The target was NADH-quinone oxidoreductase subunit C from Cystobacterineae, or possibly one domain of it. The binder was a helical minibinder of 74 residues.

Target sequence: MSKAVIAALVERFPDAVHAPYEGVGGDDCAFVERSRIVDVCRFLKEDPALAFNMAPYITAVDYLGATPRFEVVYNLLSTVHNKRVRLRVKVPEGPEGVVPSVTSLWRGADWFERYCWDMYGIPFSGHPDMRRLLMYDEFEGHPLRKDYPLRGRQPLVAEREVHDIFRGPGPASRD

Starting binder sequence: SEMEEGMTAIMELIINGNTKEAVKKAREAFPKYASDFLEQFKLMYKIAEAYKKAGKSKEELRAYLQDFIDDMFN

A model of the two together, with the target as the first chain:
């Protein structure tokens, strides 16, 4: 299978997949409409010619000063075909800035979506257990936002019991 | 699986504070996918650091990170 992943995406989703390009290191990259991310990811996972069986890395980027302010970046892998694709989803600041969860497709996405919520404040609709990953539950704000105070008054670890931030990473242990 | 076994070995090195050895192990265990899994290794490290600051035992951290590894490969 030598078909370019991006070509398949643009053909299948001409209204949702935009601005395809080759990233640094030669990876296929594209922008995806936020409301369509699950449909695009499902196609990548379920089409046998693509078979993207892993989501090894999902993260966010804060473009403070830009509108939309955030991106969620999906780094996806097919170990079946040894193929990679990077999807970029623009996310506005504020209550509209909700991203559909891809945890229905890859269980590992759970952890990275919680990381994005914890660090950047980007919520994921349909996530089974959306809660902080590294910071304690009472922590206010999102420490990797560029406008977060560098030496804020909140401790990075709760002054009281900190076990709660490790209460439930897996399905059985979630909020 | 062979990949899950490799990741478990890296987890043990991270839990014991052997971060440089964990990086070396990652390259040896995943010659094809080491860079693809780099951010998973970094996240395990961040979780381990948060857990240690919380005073959790290595056994508790191991159980937690085993769930992480299971989720990544399922």
């Amino acid at each position: 299978m030598s078909k370019a992943v991006i070509a398949a995406l643009v053909e299948r989703f001409p209204d949702a997949v935009h601005a395809p390009y080759e990233g640094v290191g030669g990876d296929d990259c594209a922008f995806v409409e936020r409301s369509r991310i699950v449909d695009v990811c499902r196609f990548l996972k379920e089409d046998p010619a693509l078979a993207f069986n892993m989501a090894p890395y999902i993260t966010a980027v804060d473009y403070l000063g830009a509108t939309p302010r955030f991106e969620v970046v999906y780094n996806l892998l097919s170990t079946v075909h040894n193929k990679r694709v990077r999807l970029r989803v623009k996310v506005p600041e504020g209550p509209e800035g909700v991203v559909p969860s891809v945890t229905s497709l890859w269980r590992g996405a759970d952890w990275f979506e919680r990381y994005c919520w914890d660090m950047y404040g980007i919520p994921f609709s349909g996530h089974p257990d959306m809660r902080r990953l590294l910071m304690y539950d009472e922590f206010e704000g999102h420490p990797l936002r560029k406008d977060y105070p560098l030496r804020g008054r909140q401790p990075l670890v709760a002054e009281r019991e900190v076990h709660d931030i490790f209460r439930g990473p897996g399905p059985a242990s979630r909020d | 699986s062979e990949m899950e076994e490799g990741m478990t070995a890296i987890m043990e090195l991270i839990i014991n504070g052997n971060t440089k050895e964990a990086v070396k192990k990652a390259r040896e265990a995943f010659p094809k996918y080491a860079s693809d899994f780099l951010e998973q290794f970094k996240l395990m490290y961040k979780i381990a650091e948060a857990y240690k600051k919380a005073g959790k035992s290595k056994e508790e951290l191991r159980a937690y990170l085993q769930d992480f590894i299971d989720d990544m490969f399922n």

The target's site combined helical residues, including R107, W111, F112, Y115 and F166, with strand residues such as Y57, L77 and R84 and loop residues such as M54, P56, L133 and L134. All structures and binding effects here, however plausible, were computed rather than measured. Each variant carried replacements in the binder and was compared with the baseline, the best design up to that point.

## Variant 1

K32→Y changed a loop residue lying against target N82. E39→A in helix 3 and Y64→W in helix 4 changed residues resting on target Y57 and W111, respectively. The variant scored below the baseline. A39 and W64 kept those partners, but Y32 left N82 and only grazed target R84. That loss may have mattered, though the three replacements could not be separated.

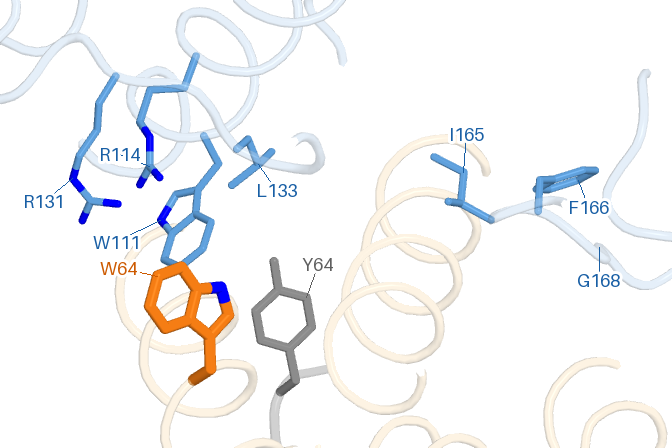
Y64→W with target residues including W111, R114 and L133; the old side chain is gray, the new one orange and the target's residues blue. Dashes in these pictures mark polar contacts in a single prediction; the description keeps to bonds found in a majority of the models.

## Variant 2

E39→D shortened the acid beside target Y57, F68→W enlarged a ring on target W111, and Y51→F altered a helix 3 residue with no lasting target contact. Predicted binding was essentially unchanged. D39 stayed on Y57 and W68 additionally reached target F112, but the binder shifted and its K46 lost a hydrogen bond to target Y115. Gains and losses may have cancelled.

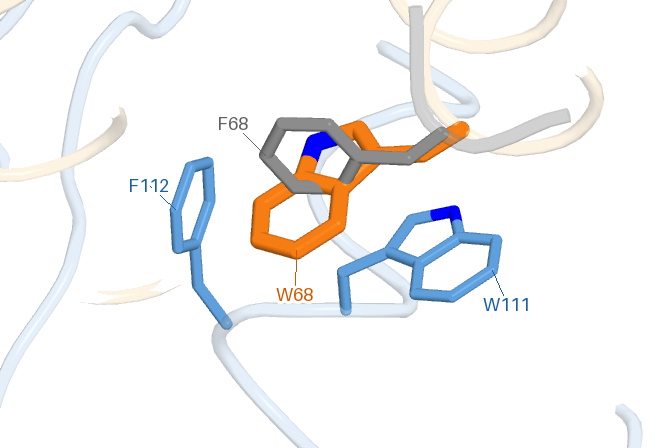
F68→W beside target W111 and F112.

## Variant 3

E39→R reversed the charge next to target Y57. It came with Y51→W, away from the interface, and N74→S at the binder's end, which brushed target R107. Predicted binding was much weaker. Although R39 hydrogen-bonded to Y57, the binder moved, and its K46 and D71 lost their hydrogen bonds to target Y115 and W111. D71 also came near target D110, a like charge. These disruptions probably outweighed the new bond.

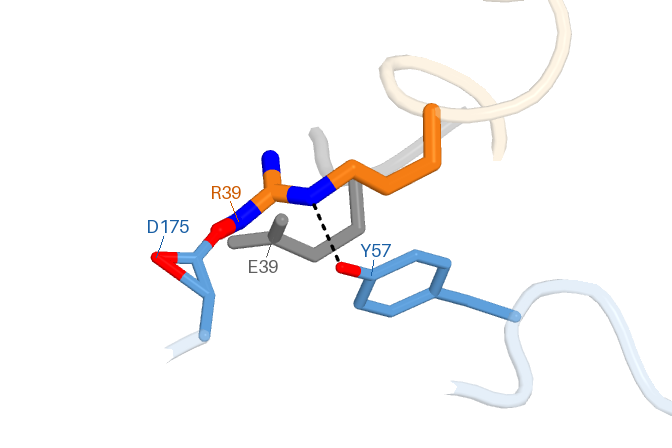
E39→R with target Y57 and D175.

## Variant 4

V23→A and L38→A trimmed residues that had no steady target contact, while E39→G removed the side chain lying on target Y57. This variant scored above the baseline and took its place. G39 only skimmed target Y57 and F112, and binder Q40 came off F112. The contacts did not explain the gain, although smaller side chains may have left the target more room.

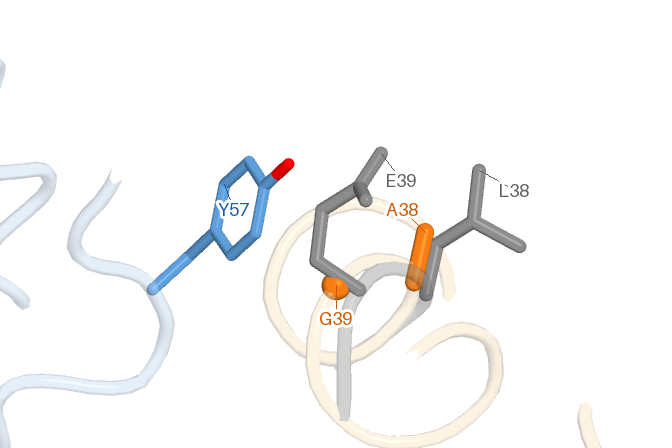
E39→G and L38→A with target Y57.

## Variant 5

Y33→M replaced a loop aromatic lying on target L77 and T79, and A50→F enlarged a helix 3 residue just touching target L134. M72→V shortened a helix 4 side chain that covered target G108, W111 and F112. The design fell far below the baseline. F50 nestled among target L134, M135, V157, A158 and F166, but M33 held no steady contact and V72 only brushed target M54 and G108. One new hydrophobic patch apparently could not repay the loss of two established ones.

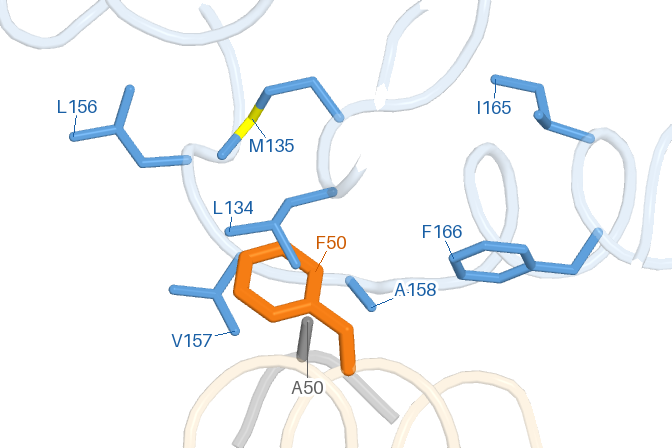
A50→F among target residues including L134, M135, V157, A158 and F166.

## Variant 6

Y64→T and D67→K both lay in helix 4, where the tyrosine rested on target W111 and the aspartate grazed it. The variant scored level with the baseline. Both new side chains met W111, while binder D71 stopped packing against it as the binder shifted. This suggested that a ring at 64 was dispensable in this setting.

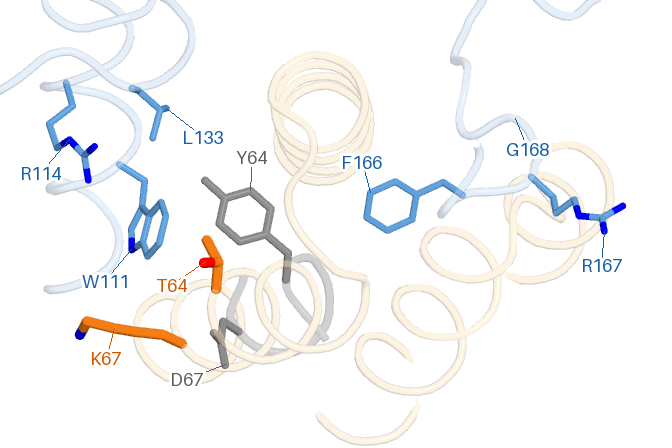
Y64→T and D67→K with target residues including W111 and R114.

## Variant 7

K42→G removed a helix 3 side chain with no steady target contact, and F68→M exchanged the ring on target W111 for a flexible chain. Predicted binding became stronger, making this the new baseline. M68 stayed on W111, and G42 lightly touched target V162 and F166.

The binder settled differently: its Q40 traded target P56 for F112, I47 reached target L133, and Y64 hydrogen-bonded to target R114, while K53 left target V157. Glycine may have made room while methionine adapted to the tryptophan, but neither replacement was tested alone.

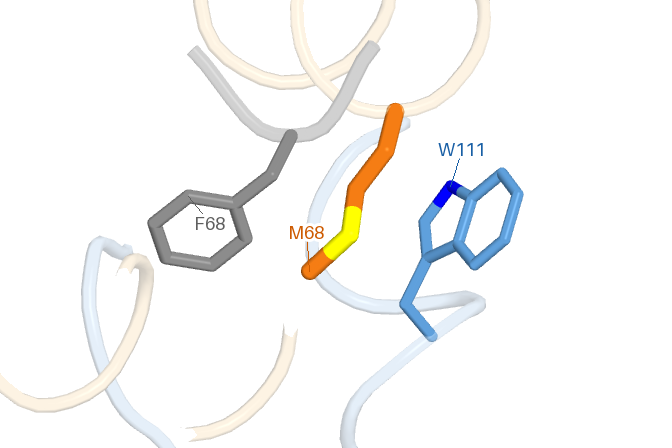
F68→M against target W111.

## Variant 8

In helix 3, A50→S changed a residue touching target L134, and A54→K changed one with no regular partner. There was no appreciable change in predicted binding. Both new residues hydrogen-bonded to the backbone of L134, and K54 also lay against target Y136. Such bonds may have done little more than replace bonds to water.

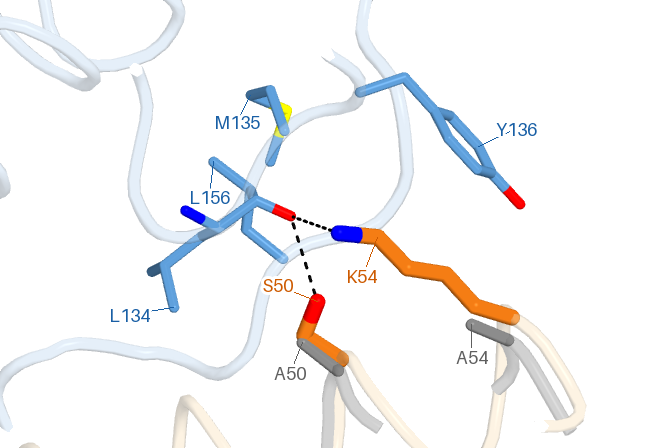
A50→S and A54→K with target L134, M135, Y136 and L156.

## Variant 9

A34→V altered a helix 3 residue lacking steady contact, Y45→V shrank one lying on target V162 and F166, and D67→K changed a neighbor of target W111. The result was on a par with the baseline. V45 and K67 kept the old partners, and V34 grazed target F166 and R167. A smaller hydrophobic residue seemed sufficient at 45.

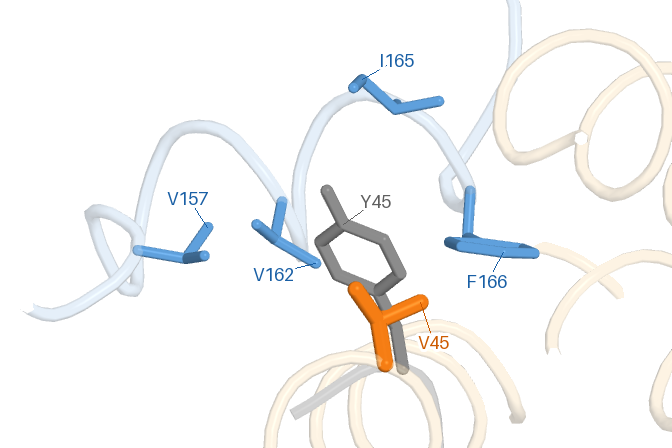
Y45→V with target V157, V162, I165 and F166.

## Variant 10

F37→V shrank the helix 3 ring that sat on target M54, P56 and L77, and M68→I introduced branching beside target W111. Predicted binding weakened sharply. V37 made no lasting contact, probably being too short for that hydrophobic patch. I68 still touched W111, but binder Y64 and D67 came off it and D71 lost its hydrogen bond there. Either replacement could have been responsible.

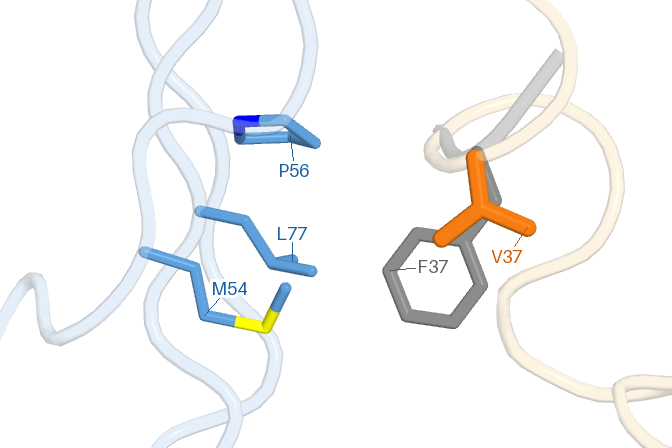
F37→V with target M54, P56 and L77.

## Variant 11

Q40→T shortened a residue resting on target F112. K46→L replaced a lysine that hydrogen-bonded to target Y115 and lay along target L134 and V162. The variant scored well below the baseline. The binder shifted, leaving T40 and L46 only marginal contact with F112 and Y115, respectively. Both positions probably needed their reach, and leucine had no polar tip to bond with the tyrosine.

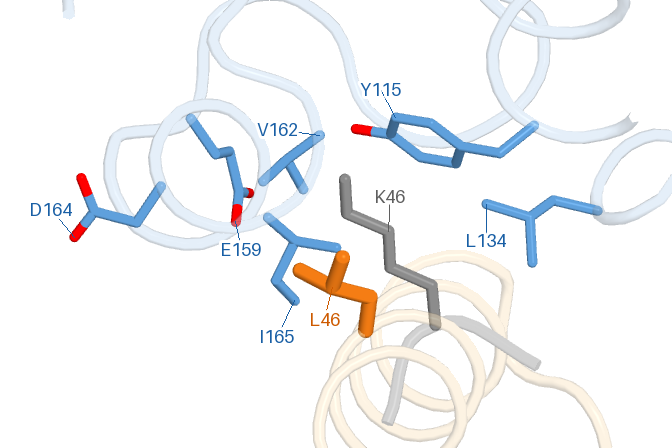
K46→L with target residues including Y115, L134 and V162.

## Variant 12

G39→W added bulk where glycine skimmed target P56, Y57 and F112. Y64→W replaced the tyrosine that touched target W111 and bonded to R114. D71→Q neutralized an aspartate with a salt bridge to target R107, a hydrogen bond to W111 and a backbone bond to G108. Predicted binding was far weaker.

W39 reached target Y57, E159 and H163, and W64 lay on W111 and L133. However, the polar links at 64 and 71 vanished, as did binder K46's bond to target Y115. Extra aromatic surface seemingly could not substitute for this network.

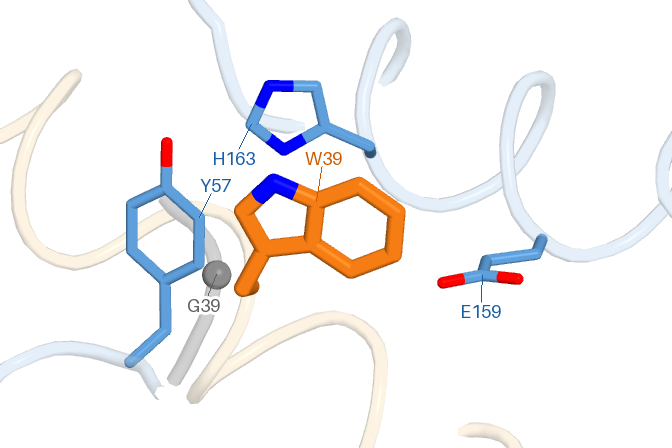
G39→W with target Y57, E159 and H163.

## Variant 13

A34→V and A54→K were paired, both at binder positions without steady target contact. The design scored about the same as the baseline. V34 stayed clear of the target, while K54 again bonded to the backbone of target L134, supporting the inference that this bond added little.

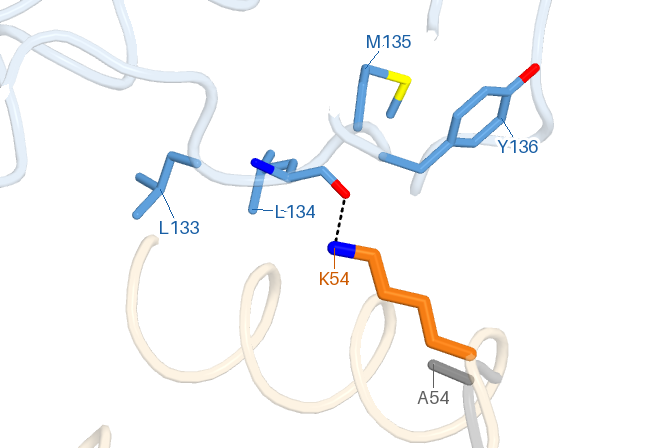
A54→K with target L133, L134, M135 and Y136.

## Variant 14

E2→K reversed a charge in helix 1, away from the target. Y45→V changed the residue on target V162 and F166, and K46→L changed the one bonded to target Y115 and touching L134 and V162. The variant came in below the baseline. V45 kept its partners, and L46 lay on target L134, V157 and V162 without the Y115 bond. Since Y45→V had been tolerated in variant 9, losing the lysine was the likeliest cause.

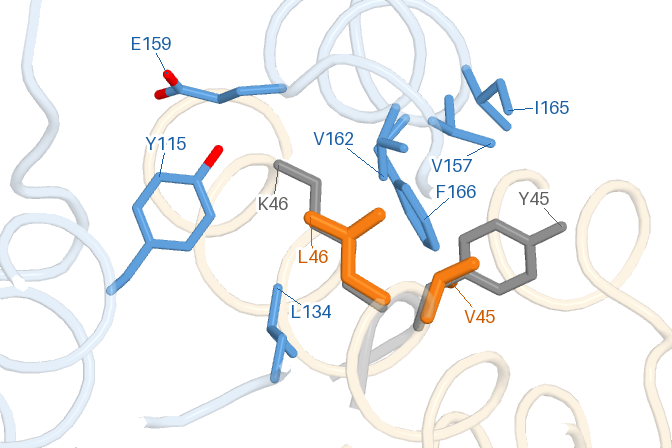
K46→L and Y45→V with target residues including Y115, L134, V162 and F166.

## Variant 15

D67→F and M68→L replaced adjacent residues that both rested on target W111. Predicted binding dropped a long way. L68 kept that contact, but F67 hardly made it. Binder D71 approached the like-charged target D110, and N74 left target R107. As in variant 10, a branched residue at 68 may have seated helix 4 poorly, though F67 could also have contributed.

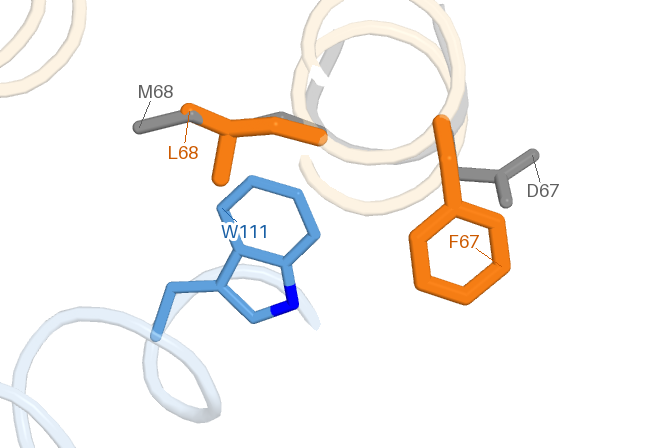
M68→L and D67→F beside target W111.

## What the predictions favored

The best design was variant 7, carrying V23→A, L38→A, E39→G, K42→G and F68→M. It scored far above the starting binder, and its interface was modelled with confidence.

Final binder sequence: SEMEEGMTAIMELIINGNTKEAAKKAREAFPKYASDFAGQFGLMYKIAEAYKKAGKSKEELRAYLQDMIDDMFN

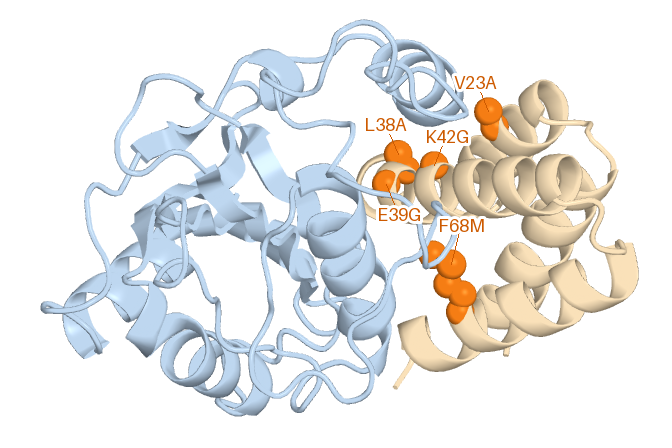
The whole final complex, with the target pale blue, the binder pale orange and the side chains that differ from the start as orange spheres.

The predictions favored small residues at binder positions 23, 38, 39 and 42, though only as tested in groups. In the final model, binder I14, T19, A23, A38, F41 and Y45 gathered around target F166, a contact the starting design lacked. Binder Y33 and F37 supplied aromatic cover around target L77, while L43 and I47 met target W111 and L133. Flexible methionine suited position 68 against W111, and a long hydrophobic side chain appeared useful at 72.

The favored polar residues were binder K46, bonded to target Y115, and D71, linked to target R107, G108 and W111. Binder Q40 lay on target F112, and D36 formed a salt bridge with target R84, although D36 was never varied.

Positions 34, 45, 50 and 54 tolerated some change without predicted gain. Within the limits of combined replacements, the predictions argued against bulk at 39, tryptophan at 64, leucine or isoleucine at 68, shortening 37, 40 or 72, and giving up the ring at 33 or the charged groups at 46 and 71.